The target is the bacterial autoinducer 2 (AI-2) modifying protein LsrG.

Target sequence: MLIVHCNVHTTPDGVGAFKAASLANAEASRLEPGVEVFELIQSDEDPTVFCLVEHYTDPADLEFHKTQKHYLVWREAVADLMAEPRRTVKYHRV

Starting antibody Fv, with each chain numbered sequentially: VH: EVQLLESGGGLVQPGGSLRLSCAASGFTLSDGYMNWVRQAPGKGLEWVSSIEPVGDETYYADSVKGRFTISRDNSKNTLYLQMNSLRAEDTAVYYCAGYGEDVFKEVWGQGTTVTVSS VL: DIQMTQSPSSLSASVGDRVTITCRSSQRIVLWLNWYQQKPGKAPKLLIFVAVVLRSGVPSRFRGSGSETDFTLTISGLQPEDSATYYCQQNRPYPETFGGGTKVEIK

In silico complex, binder last:
């Protein structure tokens, strides 16, 4: 199992649009056969700080996810909503 | 510069066939989600067909199923629409459009005109 | 299949006006709605996607809103260059479908 945390800091103006785009992406992503978890979470302390929590059965399923229309649309949609480049961190279950 | 350029349109009789091409430059088609969209004279936009990057899964509007085939040739970086059993209602400007992993924005071609007339 | 119903089919407005175009889907869709602008003889241009996200380089006078079945494109402070036909599109699930279009003319 591959676990991915996609950490995002939005612009103040980008909070609403980022949330909408990322919830739509998450719903579509959960239908992918190799995705076990795909959730958007928001910081209680800072409303501009989010994380996409993604669990893949296999590393190849992450590569499949990146070919999907919902991913490509999301990538374009959020590019200008981020205050800084997103930071993606990979984990494995211990 | 990313560009999509359609070609292969023309005048054809009902029941005839045409193959449209969409040549990509600055854009790798094999990694792309690609579409054909058409617009009849004085009418709105109509989605025709899509091809997805993984597995080359294809999808068609009901109005063209069984008559049209979307495909791509990776060696030529070109998308195709094979149109068979053409009808007068297939008369339109045909656009190709799409996304790719190495292109962050949706790209549209300028269109090619197909006229189906006796 | 999901049908997209746009209204009005056309409108005429003055520079500086606020105009509103609506798009209704026959079934609930989860924000998978685009808005395109098309000028005569040109390919469509994507303005808004995921119902509410303004594409980079599109003027801030354009706004998308709505969810589920009812979606709206709003132009606040209409400009001469906004004279065009506008289309909504749902693009999930297949088959993808467009609205009938709304022609916006400047008085």
């Amino acid at each position: 199992m591959l676990i991915v945390h996609c950490n995002v800091h939005t612009t103040p103006d980008g909070v609403g649009a980022f949330k909408a785009a990322s919830l739509a992406n998450a719903e579509a992503s959960r239908l992918e056969p190799g995705v076990e978890v795909f959730e958007l979470i928001q910081s209680d302390e800072d409303p501009t700080v989010f994380c996409l929590v993604e669990h893949y059965t296999d590393p190849a399923d992450l590569e499949f996810h990146k070919t999907q229309k919902h991913y490509l649309v999301w990538r374009e949609a959020v590019a200008d909503l981020m205050a800084e480049p997103r930071r993606t961190v990979k984990y494995h279950r211990v | 510069e990313v560009q999509l350029l359609e070609s292969g349109g023309g005048l054809v009789q009902p029941g005839g066939s045409l193959r449209l091409s969409c040549a990509a430059s600055g854009f790798t088609l094999s990694d792309g989600y690609m579409n054909w969209v058409r617009q009849a004279p004085g009418k709105g936009l109509e989605w025709v067909s899509s091809i997805e990057p993984v597995g080359d899964e294809t999808y068609y509007a009901d109005s063209v199923k069984g008559r049209f085939t979307i495909s791509r040739d990776n060696s030529k970086n070109t998308l195709y629409l094979q149109m068979n059993s053409l009808r007068a209602e297939d008369t339109a400007v045909y656009y190709c459009a799409g996304y790719g992993e190495d292109v962050f924005k949706e790209v549209w071609g300028q269109g090619t005109t197909v006229t189906v007339s006796s | 299949d999901i049908q997209m119903t746009q209204s009005p089919s056309s409108l005429s407005a003055s520079v500086g006006d606020r105009v509103t175009i609506t798009c209704r889907s026959s079934q609930r869709i989860v924000l998978w709605l685009n808005w395109y602008q098309q000028k005569p003889g040109k390919a469509p241009k994507l303005l808004i996607f995921v119902a509410v996200v303004l594409r980079s380089g599109v003027p801030s006078r354009f706004r998308g809103s709505g969810s589920e079945t009812d979606f709206t494109l709003t132009i606040s402070g209409l400009q001469p260059e906004d004279s065009a036909t506008y289309y909504c599109q749902q693009n999930r699930p297949y088959p993808e479908t467009f609205g009938g279009g709304t022609k916006v003319e400047i008085k």

All structures here are predicted, and every binding outcome is computed from them rather than measured.

## Candidate 1

Our model suggests that heavy p.Tyr99Thr with light p.Val53Thr and p.Tyr94Gln severely hinders recognition of the target. In the starting design, heavy Tyr99 rests on target Leu72 and Val73 and hydrogen-bonds to Glu76. Light Val53 meets target Ala77, and light Tyr94 grazes Lys69. Threonine lacks tyrosine's reach, but the candidate has no reliable placement against which to test that explanation. The starting sequence remains the working design.

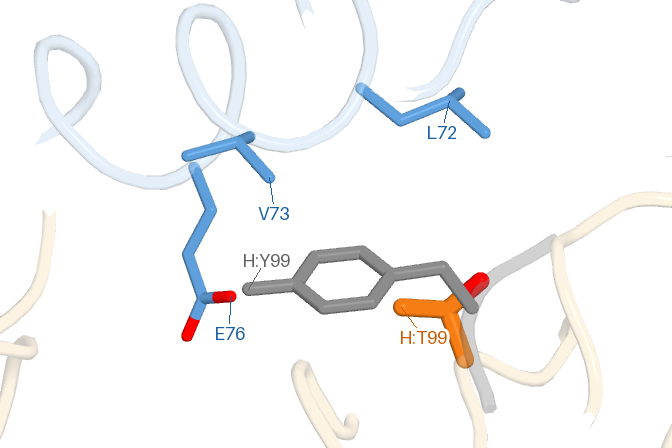
Heavy p.Tyr99Thr is overlaid on the earlier pose near target Leu72, Val73 and Glu76, with the old side chain gray, the new one orange and target residues blue. Only one of the repeated predictions is pictured each time, with dashes for its possible hydrogen bonds; only those that persist from model to model count as bonds in the text.

## Candidate 2

With heavy p.Tyr33Gly and light p.Asn91Val and p.Tyr94Pro, binding drops steeply, per the model. All three original residues touch target Lys69: heavy Tyr33 by packing and a hydrogen bond, light Asn91 by a backbone hydrogen bond, and light Tyr94 only faintly. Removing rings and changing backbone flexibility may dismantle this pocket, though no dependable complex emerges to show it. None is kept.

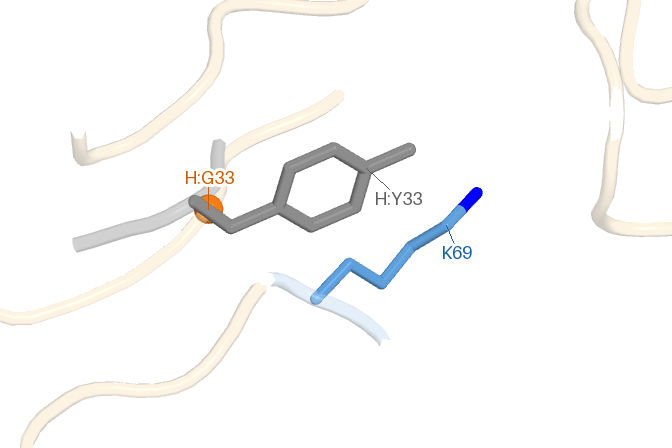
Heavy p.Tyr33Gly is overlaid on the earlier pose beside target Lys69.

## Candidate 3

When light p.Val30Ser and p.Trp32Phe are introduced into the working design, predicted binding improves. In CDR-L1, Val30 merely leans against target Glu27, whereas Ser30 hydrogen-bonds to it, and a hydroxyl is a natural partner for a carboxylate. The smaller Phe32 keeps target Ala24, gives up His70 and Val73, and reaches Ala28. Light Asn91 also gains packing against target Lys69. The benefit cannot be divided between the substitutions, and both enter the working design.

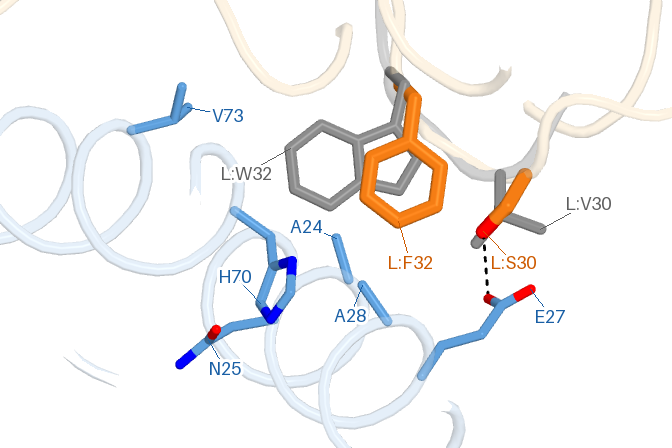
Light p.Trp32Phe and p.Val30Ser are shown with target Ala24, Glu27, Ala28, His70 and Val73.

## Candidate 4

Heavy p.Glu106Asp with light p.Arg92Phe renders the binder less potent in the prediction. The shorter heavy Asp106 loses the backbone hydrogen bond to target Glu76. In CDR-L3, position 92 trades target Ala28 for target Leu31, a reasonable neighbor for phenylalanine. Heavy Tyr99 also loses its bond to target Glu76, and heavy Tyr33 shifts its contacts. A looser hold on Glu76 may outweigh the new hydrophobic contact. The pair is dropped.

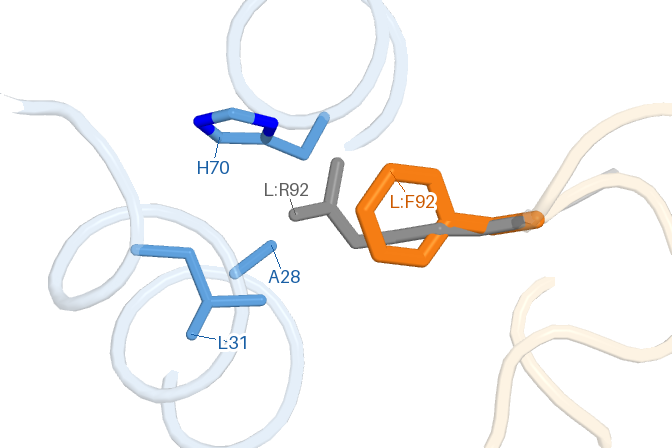
Light p.Arg92Phe is shown with target Ala28, Leu31 and His70.

## Candidate 5

The model suggests that light p.Leu31Ile, p.Phe49Leu and p.Val53Thr greatly hinder recognition. Light Leu31 covers target Ala20 and Ala24, framework Phe49 spans Val73, Glu76 and Ala77, and Val53 touches Ala17 and Ala77. These alanine-rich helices probably need closely fitting nonpolar partners, which altered branching, a lost ring or an added hydroxyl could disturb. The binder's position is too uncertain to say which matters. The working design stands.

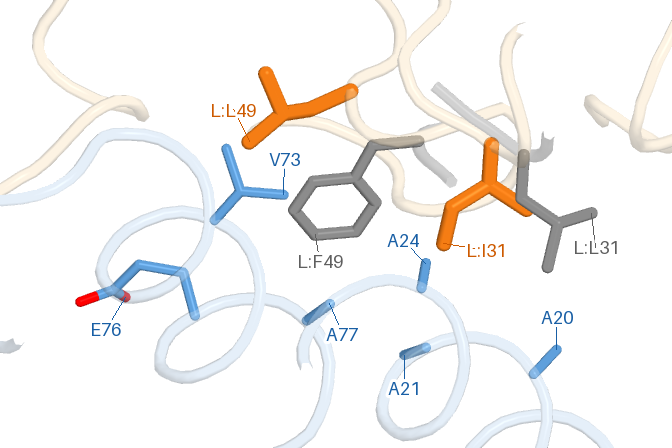
Light p.Leu31Ile and p.Phe49Leu are shown with target Ala20, Ala21, Ala24, Val73, Glu76 and Ala77.

## Candidate 6

With heavy p.Tyr33Trp, p.Tyr99Leu and p.Glu106Asp, binding falls sharply, per the model. Leu99 only brushes target Leu72, Val73 and Glu76, and cannot supply tyrosine's hydrogen bond. Trp33 still lies against target Lys69 but bonds to the Thr67 backbone instead. Asp106 keeps the backbone bond to target Glu76 this time. Heavy Glu101 gains a salt bridge to target Arg75, while heavy Val54 leaves Phe64. Weaker packing at position 99 plausibly contributes, and the set is discarded.

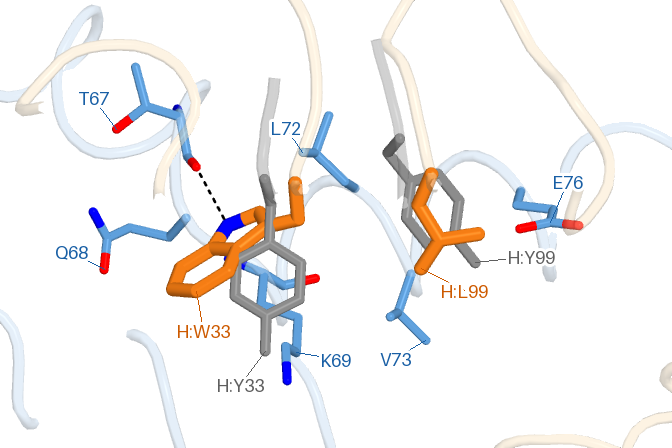
Heavy p.Tyr99Leu and p.Tyr33Trp are shown with target Thr67, Lys69, Leu72, Val73 and Glu76.

## Candidate 7

When heavy p.Tyr99Phe and p.Phe104Val go into CDR-H3, predicted binding declines. Without the hydroxyl, Phe99 loses the bond to target Glu76 and sits against Lys69 and Leu72, away from Val73. Position 104 exchanges target Arg75 for Glu76, and heavy Val103 loses its backbone bond to Arg75. The hydroxyl may help position ring 99, but the lost ring at 104 could also be responsible. Neither is retained.

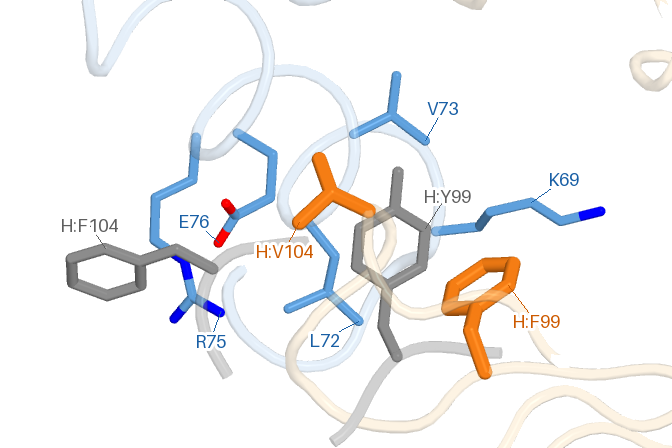
Heavy p.Tyr99Phe and p.Phe104Val are shown with target Lys69, Leu72, Val73, Arg75 and Glu76.

## Candidate 8

Light p.Leu31Tyr with p.Asn91Thr renders the binder more potent, as modelled. Light Tyr31 keeps target Ala20 but releases Ala24. Thr91 preserves the backbone hydrogen bond to target Lys69 without the former packing, and light Val53 loses target Ala17. A flat ring can suit an alanine surface, but these thinner contacts do not explain the gain. Both substitutions join the working design.

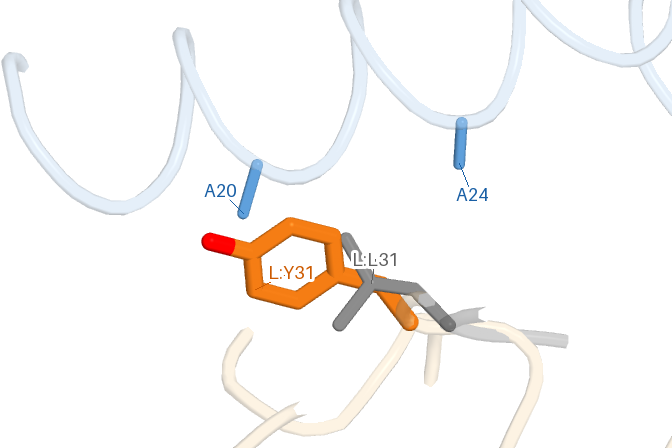
Light p.Leu31Tyr is shown with target Ala20 and Ala24.

## Candidate 9

Our model suggests that heavy p.Gly100Lys with light p.Val52Thr hinders recognition. Heavy Gly100 skims target Arg75, while Lys100 finds no lasting partner. Light Thr52 settles against target Ala20, where valine only grazed Ala17 and Ala20. Heavy Pro53, Val54 and Val103 lose contacts with target Thr67, Phe64 and Arg75, respectively. A long positive side chain near Arg75 may be unwelcome, or the loop may need glycine's flexibility. The pair is set aside.

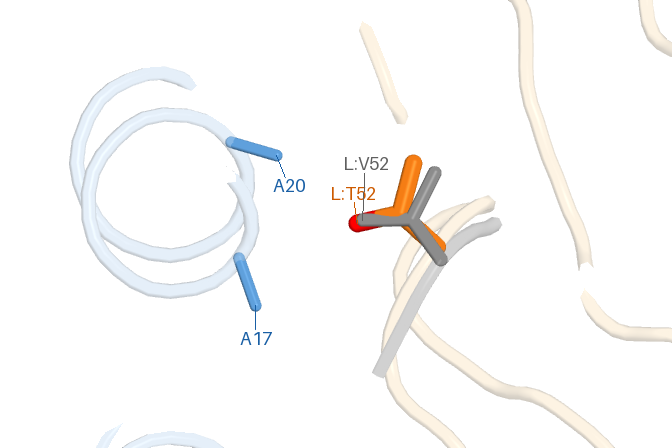
Light p.Val52Thr is shown with target Ala17 and Ala20.

## Candidate 10

With heavy p.Tyr99Val and light p.Glu96Thr, binding drops, per the model. Neither new side chain stays in touch with the target. Heavy position 99 gives up target Leu72, Val73 and the Glu76 hydrogen bond, while light position 96 loses its salt bridge to Lys69. Both replacements are short, and threonine is uncharged, so either loss could account for the decline. The working design is unchanged.

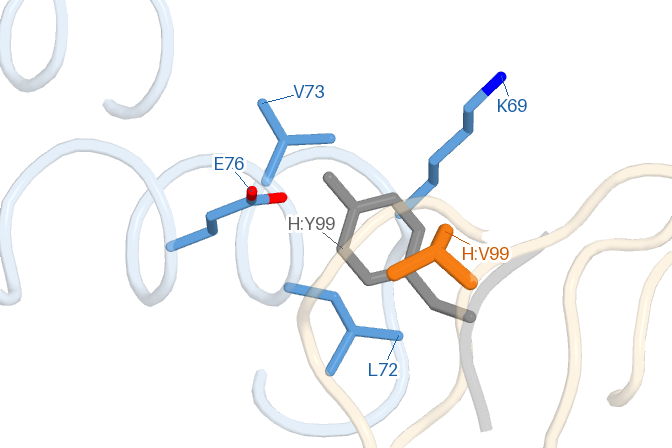
Heavy p.Tyr99Val is shown with target Lys69, Leu72, Val73 and Glu76.

## Candidate 11

When heavy p.Phe104Gln and p.Lys105Arg are introduced, predicted binding holds roughly steady. Phe104 lies against target Arg75 and Lys105 against Glu76, whereas Gln104 and Arg105 make only glancing contact there. This stretch of CDR-H3 appears to tolerate long polar side chains, at least in this pairing. The substitutions are not carried forward.

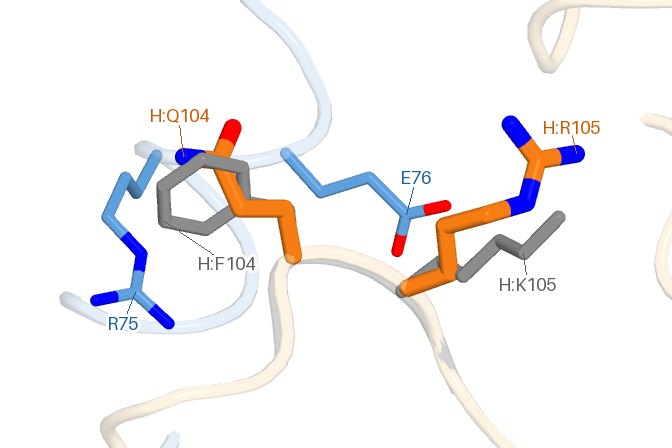
Heavy p.Phe104Gln and p.Lys105Arg are shown with target Arg75 and Glu76.

## Candidate 12

Heavy p.Val54Leu with light p.Tyr31Val and p.Phe32Leu renders the binder far less potent in the prediction. Heavy Leu54 keeps target Thr67 but loses Phe64. Light Val31 still meets target Ala20, but Leu32 scarcely reaches Ala24, and light Arg92 comes away from Ala28. Smaller side chains in CDR-L1 may leave gaps over this helix, though the heavy substitution could share the blame. All three are dropped.

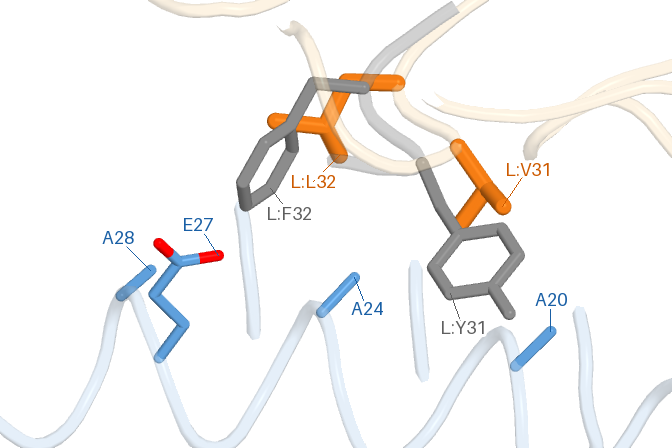
Light p.Tyr31Val and p.Phe32Leu are shown with target Ala20, Ala24, Glu27 and Ala28.

## Candidate 13

The model suggests that heavy p.Phe104Tyr with light p.Val53Tyr strongly hinders recognition. Heavy Phe104 contacts target Arg75, and light Val53 fits against Ala77. Position 104 gains only a hydroxyl, so crowding by the much larger Tyr53 is a tempting explanation. It stays a guess, because no trustworthy binding arrangement results. Neither is adopted.

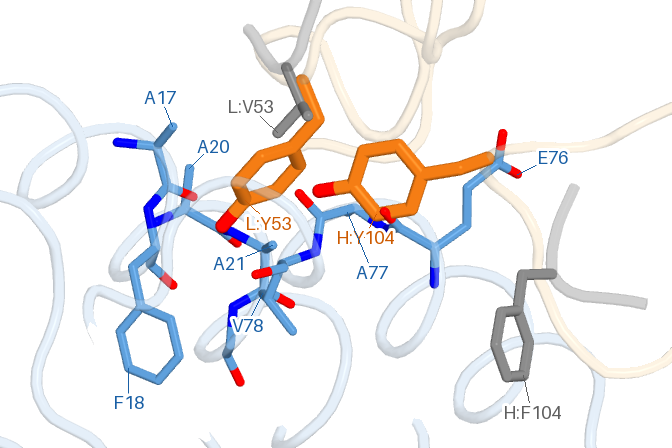
Light p.Val53Tyr and heavy p.Phe104Tyr are overlaid on the earlier pose near target Ala17, Ala20, Ala21, Glu76 and Ala77.

## Candidate 14

With heavy p.Pro53Asp and p.Glu106Arg and light p.Tyr31Asp, binding plunges, per the model. The aspartates put charges where heavy Pro53 meets target Thr67 and light Tyr31 covers Ala20. Arg106 reverses the charge of a residue with a backbone bond to target Glu76. Burying unpaired charge is generally costly, but the complex is too uncertain to locate the damage. The working design stands.

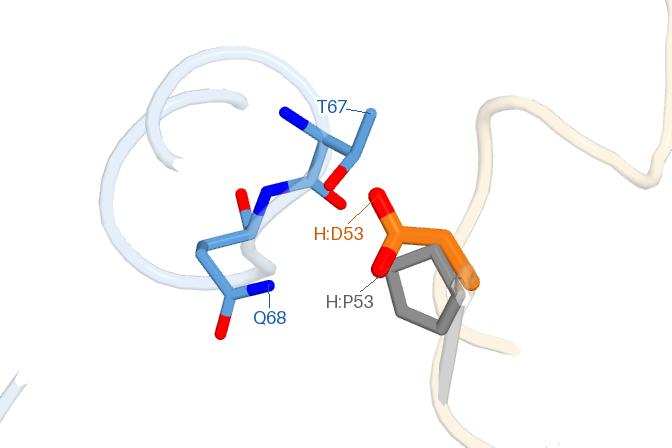
Heavy p.Pro53Asp is overlaid on the earlier pose beside target Thr67 and Gln68.

## Candidate 15

When heavy p.Asp31Glu and light p.Arg92Tyr and p.Pro93Val enter the working design, predicted binding improves. Light position 92 exchanges packing on target Ala28 for a hydrogen bond to Glu27, which the phenylalanine of candidate 4 could not offer. Heavy position 31 loses a faint touch on target Thr67, and light position 93 has no persistent contact before or after. Heavy Tyr33 gains backbone bonds to target Thr67 and Lys69, as it also does in poorer candidates, while heavy Pro53, Val103 and Glu106 lose contacts. The Glu27 bond is a plausible contributor but is not tested alone. All three are kept.

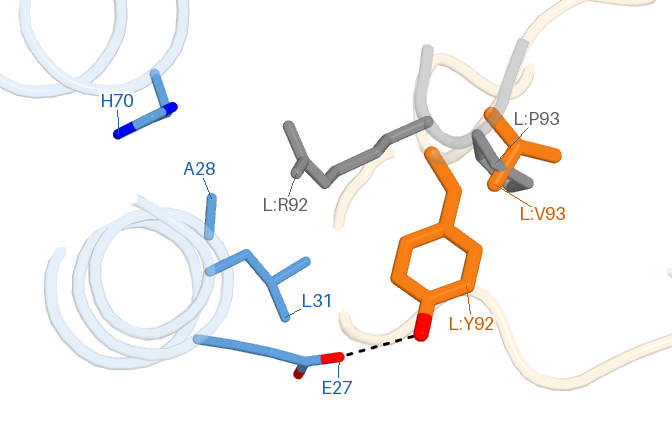
Light p.Arg92Tyr and p.Pro93Val are shown with target Glu27, Ala28, Leu31 and His70.

## The resulting design

Candidate 15 is the best overall, with a confidently modelled interface and far better predicted binding than the start. It carries heavy p.Asp31Glu and light p.Val30Ser, p.Leu31Tyr, p.Trp32Phe, p.Asn91Thr, p.Arg92Tyr and p.Pro93Val.

Final sequence: VH: EVQLLESGGGLVQPGGSLRLSCAASGFTLSEGYMNWVRQAPGKGLEWVSSIEPVGDETYYADSVKGRFTISRDNSKNTLYLQMNSLRAEDTAVYYCAGYGEDVFKEVWGQGTTVTVSS VL: DIQMTQSPSSLSASVGDRVTITCRSSQRISYFLNWYQQKPGKAPKLLIFVAVVLRSGVPSRFRGSGSETDFTLTISGLQPEDSATYYCQQTYVYPETFGGGTKVEIK

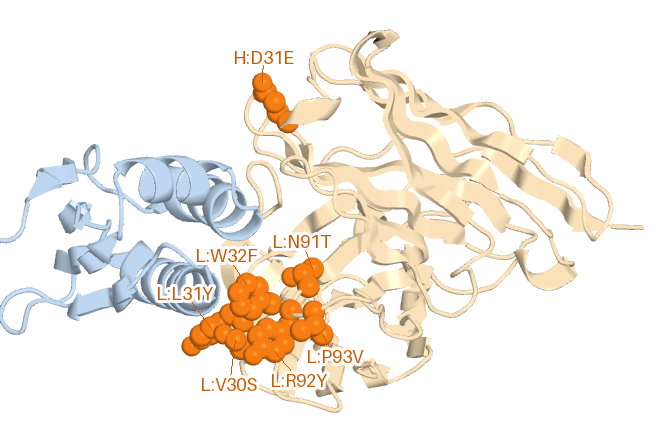
The final complex shows the target in pale blue, the binder in pale orange and side chains that differ from the start as orange spheres.

## What the predictions favor

Substitutions always come in groups, so each preference is an inference. Around target Glu27, the predictions favor hydrogen-bond donors at light Ser30 and Tyr92, alongside a salt bridge from light Arg28. The alanine-rich surface suits nonpolar cover: rings at light Tyr31 and Phe32 over Ala20 and Ala24, light Phe49 over Val73 and Ala77, and compact valines at light 50, 52 and 53.

Target Lys69 is held by heavy Tyr33 and the acidic light Glu96, and target Glu76 pairs with light Arg55. Heavy Val54 meets target Phe64. Heavy Tyr99 ends up against target Val73, and every candidate replacing it fares worse, although its Glu76 bond is absent from the final model. Heavy 104 and 105 appear more forgiving.

The predictions argue against removing the rings at heavy 33 and 99, shrinking light 31 and 32 together, placing threonine or tyrosine at light 53, stripping the charge from light 96, and adding charges against uncharged parts of the target.